The target is a type II toxin-antitoxin system VapC family toxin from Paenibacillaceae.

Target sequence: MSRVILDASIWVKILTEEPGTDSAQELVVRLLREKKEIVAPAIMKLEVGSVLRKKWRRKLLDFETLQELWNKFNLLPITYVDLAMLNDSAWKIADQNGLVHLYDAIYLALCDGIEFWTADERLVNSVKESGLYIRLLGEK

Starting minibinder sequence: NYAILRFFRGVLEVYIEQGDLRSIKKLLKLLERFVEEEEEDEDSSEEDKRVVEMVKEMIREFKKRRRALKRRLRRQ

Predicted structure:
Amino acid sequence: MSRVILDASIWVKILTEEPGTDSAQELVVRLLREKKEIVAPAIMKLEVGSVLRKKWRRKLLDFETLQELWNKFNLLPITYVDLAMLNDSAWKIADQNGLVHLYDAIYLALCDGIEFWTADERLVNSVKESGLYIRLLGEK
Amino acid sequence: NYAILRFFRGVLEVYIEQGDLRSIKKLLKLLERFVEEEEEDEDSSEEDKRVVEMVKEMIREFKKRRRALKRRLRRQ
Repeated sequence: MSRVILDASIWVKILTEEPGTDSAQELVVRLLREKKEIVAPAIMKLEVGSVLRKKWRRKLLDFETLQELWNKFNLLPITYVDLAMLNDSAWKIADQNGLVHLYDAIYLALCDGIEFWTADERLVNSVKESGLYIRLLGEK
Repeated sequence: NYAILRFFRGVLEVYIEQGDLRSIKKLLKLLERFVEEEEEDEDSSEEDKRVVEMVKEMIREFKKRRRALKRRLRRQ
């Protein structure tokens, strides 16, 4: 089964109603129909949780909604990968692309030869010269 | 609310198409747990209760479809 990587930005769009929700949902259904295994580094779950809690702190969600979205997130068909041996690769990728945060570099290290989808245009632009198979949500 | 239900229906449809009985059963069990937790919440709004009923209908529908799929696969 071939693998594909989605980051937190895709999942937040699926969980909350915002511009791009339909595109993110359609993407995941298509990838499952293509028999792709959807994977993420283990930290992605924490990234989603942090985004939801920031929305709650900013009063964009009440506490009941925050709990519901977290519960619904736990139902999603994601395989979490803990790849400690990618740390050296992540460091090199961050160095080569001027990335400050190793969490972004971990995704890129995991996507060596694997398609990576994100809704973060700034990340896509920062690594577009890298040769990594990175895709922006909404691109054809 | 309704967007995430549409999403889970789409996922279940894919698993039906693929004959993936195990994934259907696993997802339905997770949805049943969601329903149990929501029904224990005494502060549920009328909209939340409506959503829960929609999830219960979806669970019933896909349980029937899974049984039909299982019968079809046995004939092969």

All structures and effects on binding described here are computed predictions rather than measurements.

Q: What would you expect if G10R, L27F and F34T were applied to the binder?

A: Expect stronger binding, probably. In the binder's first helix, Gly10 only grazes target Val29. Arg10 is long enough to lie against target Val29 and Gln25, hydrogen-bond to Gln25 and form a salt bridge with Asp22. In the second helix, Phe27 makes only light contact, and the switch from Phe34 to Thr34 trades target Lys72 for Leu75. Arginine is a plausible contributor, though its effect is not isolated. This mutant becomes the parent sequence, the baseline for comparison.

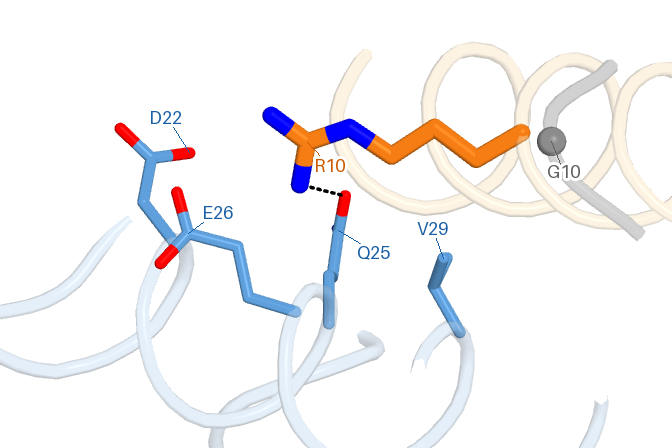
G10R near target Asp22, Gln25, Glu26 and Val29, with the old side chain in gray, the new one in orange and target residues in blue. The close-ups each come from a single predicted structure, whose polar contacts are dashed; the text counts only contacts that most of the models share.

Q: What happens to predicted binding if we go with I4L and S23N?

A: It improves. In the first helix, Leu4 keeps the contacts Ile4 makes with target Leu15 and Lys72 but gives up Leu69. Binder position 23 has no lasting contact as serine or asparagine. Leucine generally suits a helix better than isoleucine, which may help, but the contacts do not explain the gain. Both substitutions join the parent sequence.

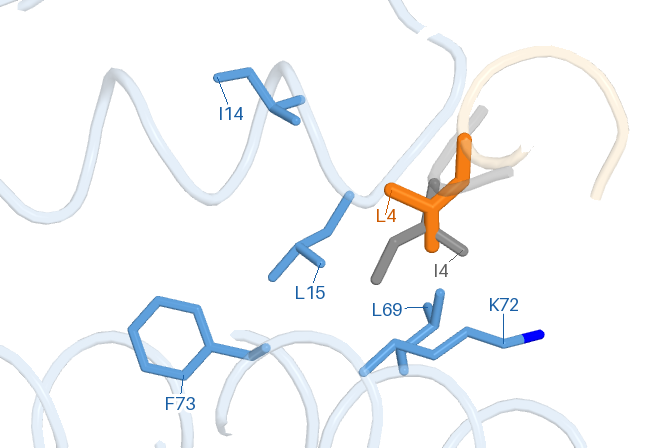
I4L among target Ile14, Leu15, Leu69, Lys72 and Phe73.

Q: Would Q18N tighten or loosen the modelled grip on the target?

A: Tighten it. At the end of the binder's first helix, Gln18 hydrogen-bonds to the backbone of target Leu32 and Arg33 and rests against Lys35. Asn18 keeps the Leu32 bond and the Lys35 contact. As the only substitution it earns the credit, perhaps because a shorter amide gives up less flexibility on binding. It is carried forward.

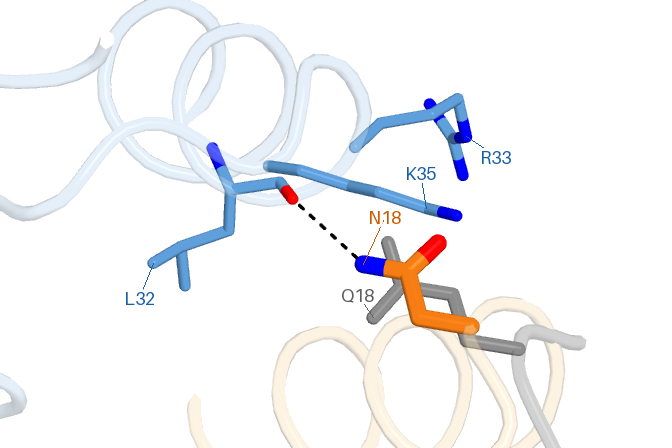
Q18N beside target Leu32, Arg33 and Lys35.

Q: What would you expect from K26I?

A: Expect weaker binding, likely. This position in the binder's second helix swaps a charged side chain for a hydrophobic one, but neither holds a contact with the target, so the interface offers no explanation. The parent sequence keeps Lys26.

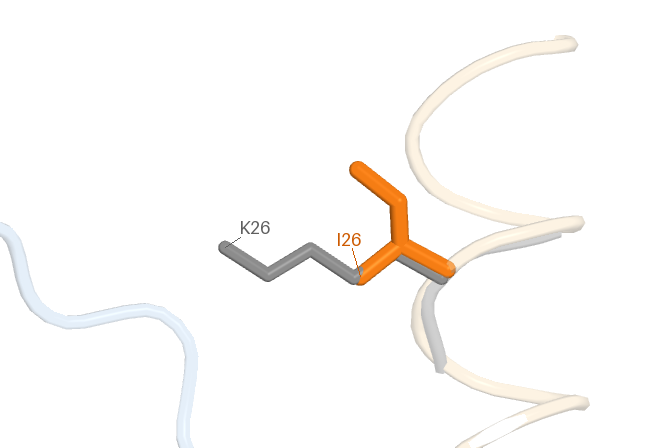
K26I, with no target residue near enough to show.

Q: What happens to predicted binding with A3V, F7I and L31F?

A: It gets much weaker. In the first helix, the ring of Phe7 spans target Ile14, Gln25, Val28 and Val29, whereas Ile7 reaches only Gln25. Binder Val3 still lies against target Glu17 and adds a hydrogen bond to Gln25 involving the backbone, while Phe31 meets target Leu75 as Leu31 does. Uncovering the hydrophobic patch under Phe7 is the likeliest cause, although three residues change at once. The mutant is dropped.

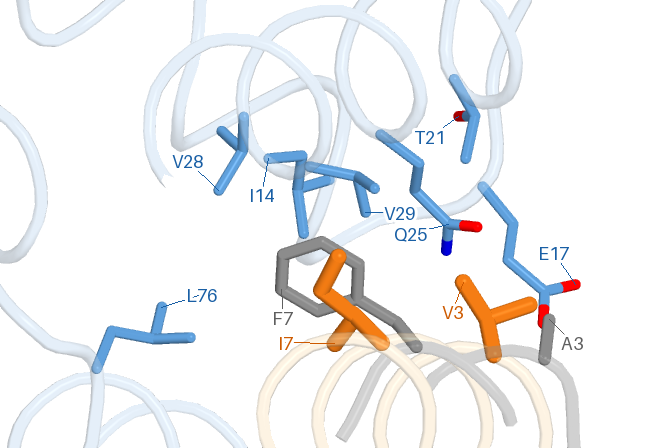
F7I and A3V near target Ile14, Glu17, Gln25, Val28 and Val29.

Q: Would D20N with M58R tighten or loosen the predicted grip?

A: Loosen it. Binder position 20 lies in a loop and 58 in the third helix, and neither engages the target before or after. Elsewhere, binder Phe8 and Phe27 leave target Leu75, with Phe27 moving to Leu76 and Pro77, and Leu4 leaves target Lys72. Any effect seems indirect, and the parent sequence stands.

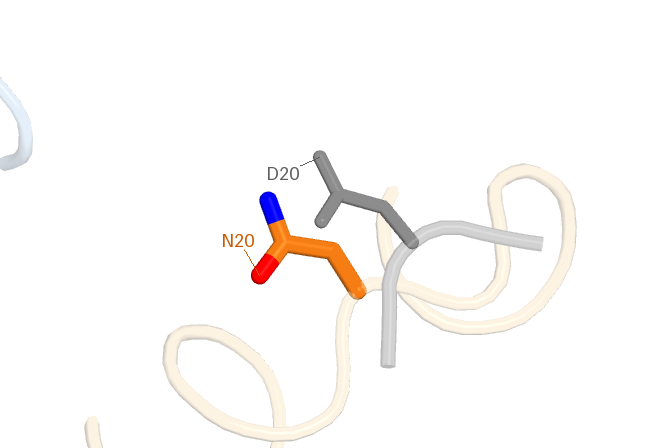
D20N, with no target residue close enough to draw.

Q: What would you expect if the binder carried N1K, V14W and Y15V?

A: Expect far weaker binding. In the first helix, Val14 fits against target Leu32 and Arg33. The much larger Trp14 contacts Leu32 and Pro77 instead, and Val15 loses the light touch Tyr15 has on those two. Binder Lys1 gains a backbone hydrogen bond with target Glu17, but the pose shifts and the salt bridge from binder Glu17 to target Arg33 breaks. Tryptophan may be too bulky here. None of the three is kept.

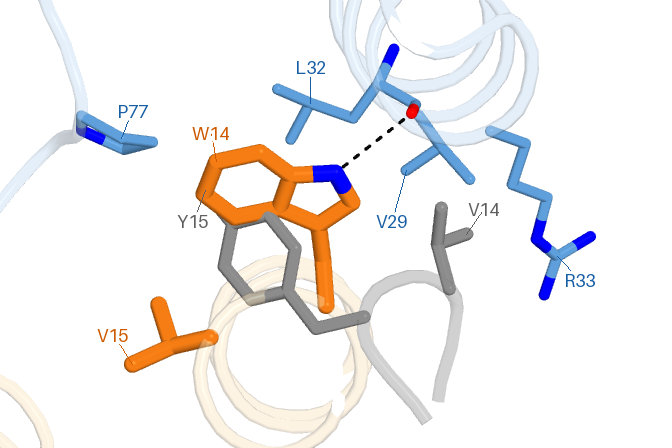
V14W and Y15V near target Val29, Leu32, Arg33 and Pro77.

Q: What happens to modelled binding if we go with L4M, F27N and L30F?

A: It falls sharply. Binder Leu4 sits against target Lys72, while the more flexible Met4 only brushes Lys72, Ile14 and Leu15. In the second helix, Phe27 rests on target Leu75, which the small, polar Asn27 scarcely reaches. Phe30 preserves the contact Leu30 has with that same leucine. Looser packing at positions 4 and 27 could account for the decline, and the mutant is set aside.

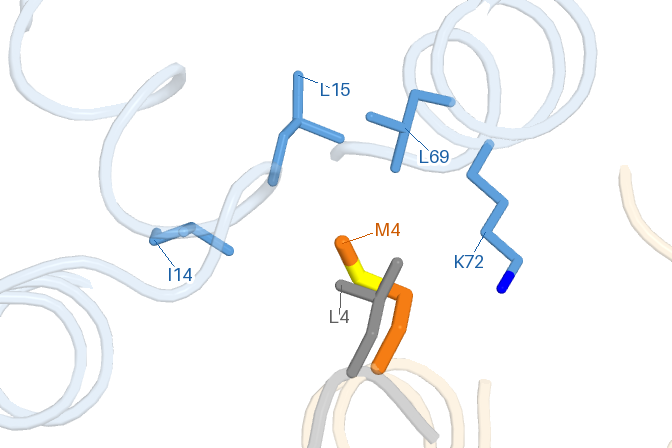
L4M among target Ile14, Leu15, Leu69 and Lys72.

Q: Would V11A, K26I and R33M tighten or loosen the predicted grip?

A: Tighten it. In the second helix, Arg33 has no stable contact, but Met33 lies across target Asn71, Lys72 and Leu75. An uncharged, flexible chain plausibly suits the leucine and the lysine's hydrocarbon stem better than another positive charge does. Binder Ala11 retains only a trace of Val11's contact with target Leu32, and Ile26 grazes target Leu75 and Pro77. The pose shifts, bringing binder Leu4 onto target Ile14 and binder Arg6 into a salt bridge with Asp22. K26I is unfavorable alone in the earlier pose, so it may be merely tolerated here. All three enter the parent sequence.

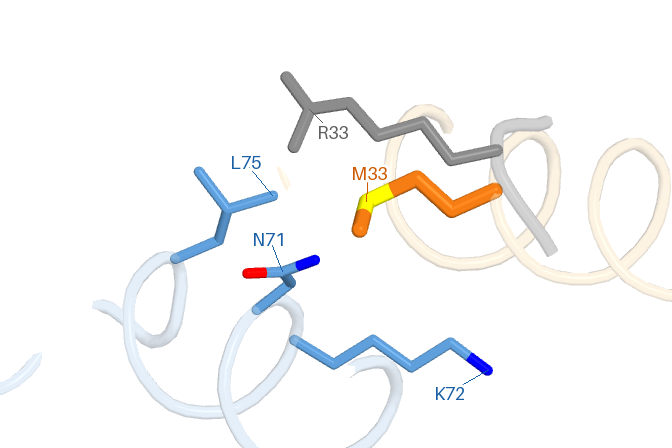
R33M beside target Asn71, Lys72 and Leu75, with the old binder overlaid on the new pose.

Q: What would you expect from R10H together with A11G?

A: Expect far weaker binding. In the parent sequence, Arg10 lies against target Val29 and Ala11 just reaches Leu32. The mutant cannot be placed on the target with confidence, so its contacts are unknown. Histidine has less reach than arginine and glycine tends to destabilize helices, so either could be responsible. Neither is kept.

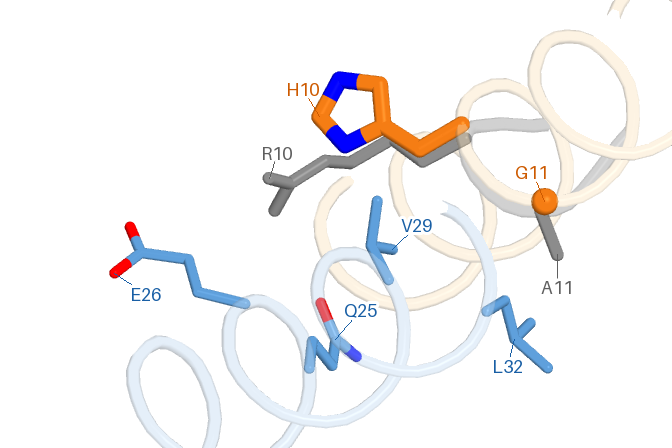
R10H and A11G near target Gln25, Glu26, Val29 and Leu32.

Q: What happens to predicted binding with A3K, E42P and K63R?

A: Nothing really; it's roughly unchanged. At the start of the first helix, Lys3 keeps Ala3's contacts with target Glu17 and Gln25, reaches Thr21, and forms salt bridges with Glu17 and Asp22. Binder positions 42, in a loop, and 63, in the third helix, stay clear of the target. Exposed salt bridges often yield little because they compete with water, though the other substitutions could mask a benefit. The parent sequence stays.

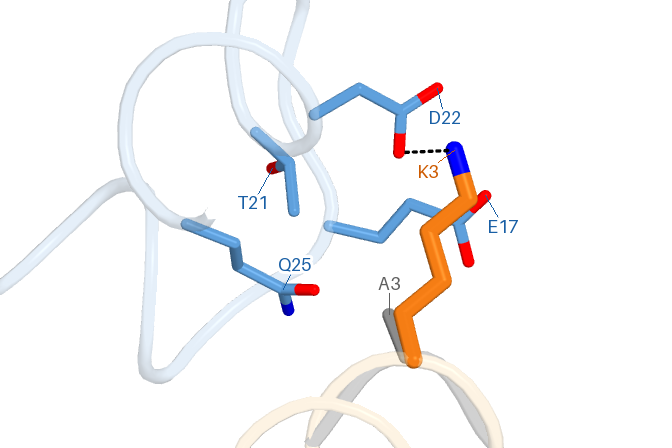
A3K near target Glu17, Thr21, Asp22 and Gln25.

Q: Would A3K, E17N and M54A tighten or loosen the modelled grip?

A: Loosen it. Binder Lys3 again pairs with target Asp22. At the other end of that helix, replacing binder Glu17 with neutral asparagine removes the salt bridge to target Arg33, and neighboring Asn18 loses its hydrogen bond to the target's Leu32 backbone. Position 54, in the third helix, makes no contact either way. Losing those polar anchors is a reasonable suspect. The mutant is not kept.

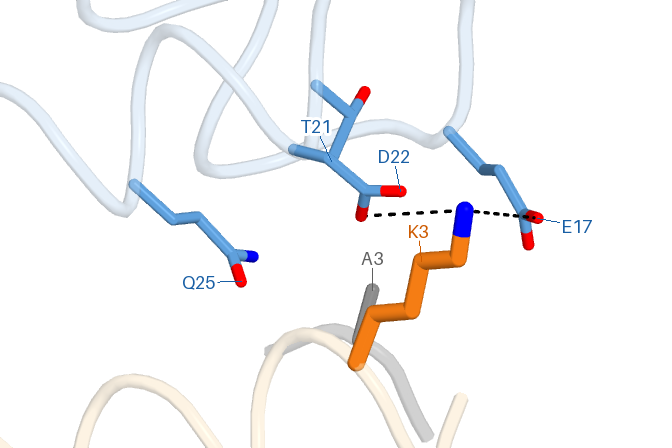
A3K with target Glu17, Thr21, Asp22 and Gln25.

Q: What would you expect if A3K were combined with I24A and M58R?

A: Expect weaker binding, likely. Binder Lys3 bridges to target Glu17 and Asp22, while binder Met33 slips off target Asn71. Positions 24 and 58 have no steady contact before or after, but replacing their hydrophobic side chains might disturb the packing of the binder's own helices. M58R also appears in an earlier mutant predicted to be weaker, though never alone. The parent sequence is retained.

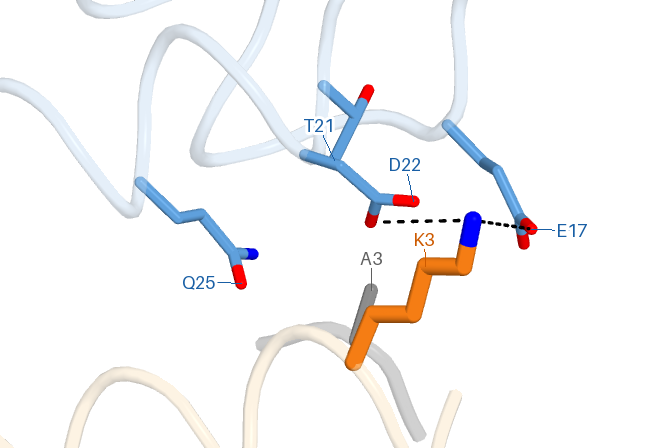
A3K facing target Glu17, Thr21, Asp22 and Gln25.

Q: What happens to predicted binding if we go with F8A, E17T and F27L?

A: It gets much weaker. In the parent sequence, Phe8 lies against target Lys72, Glu17 pairs with target Arg33, and Phe27 covers target Leu76 and Pro77. None of the replacements holds a contact. Even leucine, though hydrophobic, does not stand in for the ring here. The loss cannot be apportioned among the three, and all are discarded.

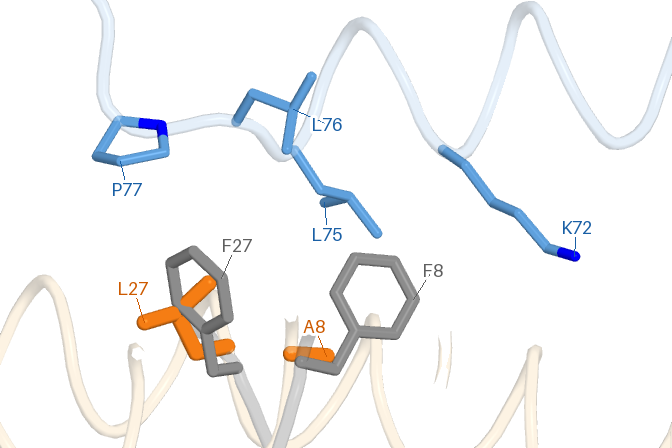
F27L and F8A near target Lys72, Leu75, Leu76 and Pro77.

Q: Would A11V and N18Q tighten or loosen the predicted grip?

A: Loosen it, by a lot. Both restore starting residues. Binder Val11 regains firm contact with target Leu32, and Gln18 makes the same contacts as Asn18. However, binder Tyr15 comes off target Leu32, Leu4 moves from Ile14 to Lys72, and Asn23 leaves Pro77. The larger side chains may keep the binder from settling as it does in the parent sequence, which fits the earlier result for Q18N alone. Ala11 and Asn18 stay.

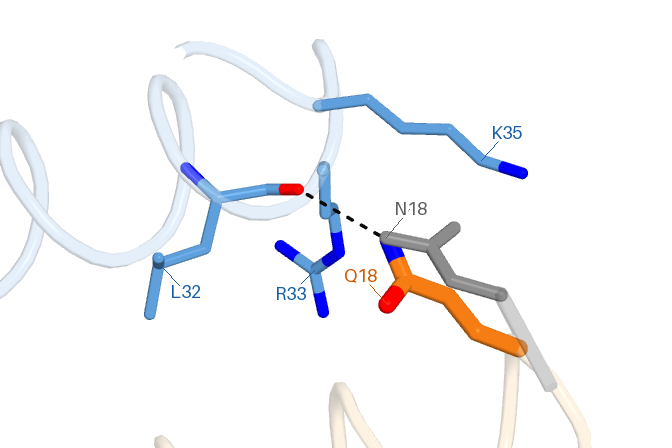
N18Q beside target Leu32, Arg33 and Lys35.

Q: What would you expect from N23S, F27Q and M33R?

A: Expect far weaker binding. All three lie in the binder's second helix. Ser23 loses Asn23's contact with target Pro77, polar Gln27 leaves Leu76 and Pro77 and only skims Leu75, and Arg33 holds none of Met33's contacts with Asn71, Lys72 and Leu75. Together they appear to strip much of this helix's hold on a largely nonpolar surface. The mutant is dropped.

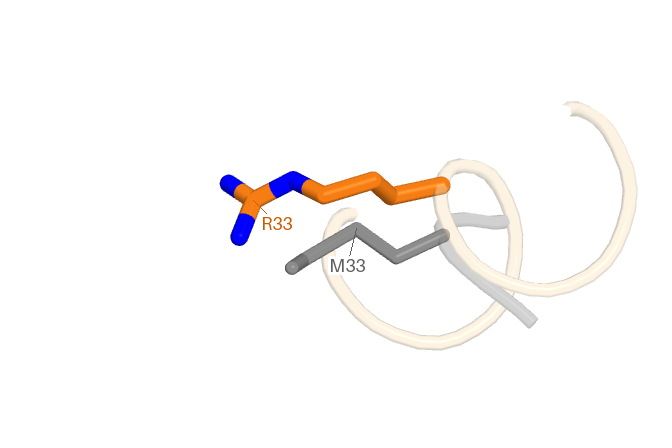
M33R, with the old binder overlaid on the new pose and no target residue near enough to show.

The best design overall is the parent sequence carrying I4L, G10R, V11A, Q18N, S23N, K26I, L27F, R33M and F34T. It is predicted to bind far better than the starting design, with a confidently modelled interface.

Final sequence: NYALLRFFRRALEVYIENGDLRNIKIFLKLLEMTVEEEEEDEDSSEEDKRVVEMVKEMIREFKKRRRALKRRLRRQ

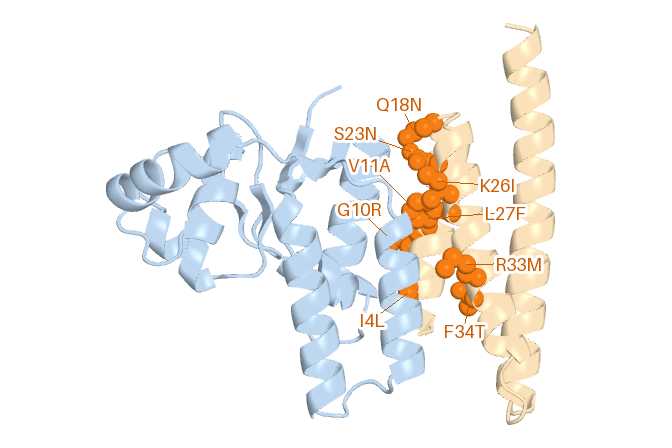
The final complex, with the target in pale blue, the binder in pale orange and side chains that differ from the start as orange spheres.

Q: What does this target want from a binder?

A: The predictions favor hydrophobic packing from two helices, edged with polar contacts, although most of the evidence comes from grouped substitutions.

On the binder's first helix, they favor the ring of Phe7 over target Ile14, Gln25, Val28 and Val29, with Leu4 on Ile14 and Leu15 and Phe8 on Lys72. The long Arg10 covers target Val29, while compact Val14 and aromatic Tyr15 meet Leu32, and a small alanine suits position 11 in the final pose. At the edges, binder Arg6 pairs with target Asp22 and binder Glu17 with target Arg33. Asn18, the only substitution shown to help on its own, hydrogen-bonds to the target's Leu32 backbone.

On the second helix, they favor aromatic Phe27 against target Leu76 and Pro77, with Asn23 also on Pro77. Nonpolar Leu30 and Met33 lie on target Lys72 and Leu75, and Thr34 hydrogen-bonds to that lysine.

The predictions argue against replacing the rings at binder positions 7, 8 and 27, adding bulk at 11, 14 or 18, combining His10 with Gly11, neutralizing Glu17 or putting arginine at 33. Extra salt bridges from position 3 bring no evident gain, and residues away from the interface cannot be assumed safe to change.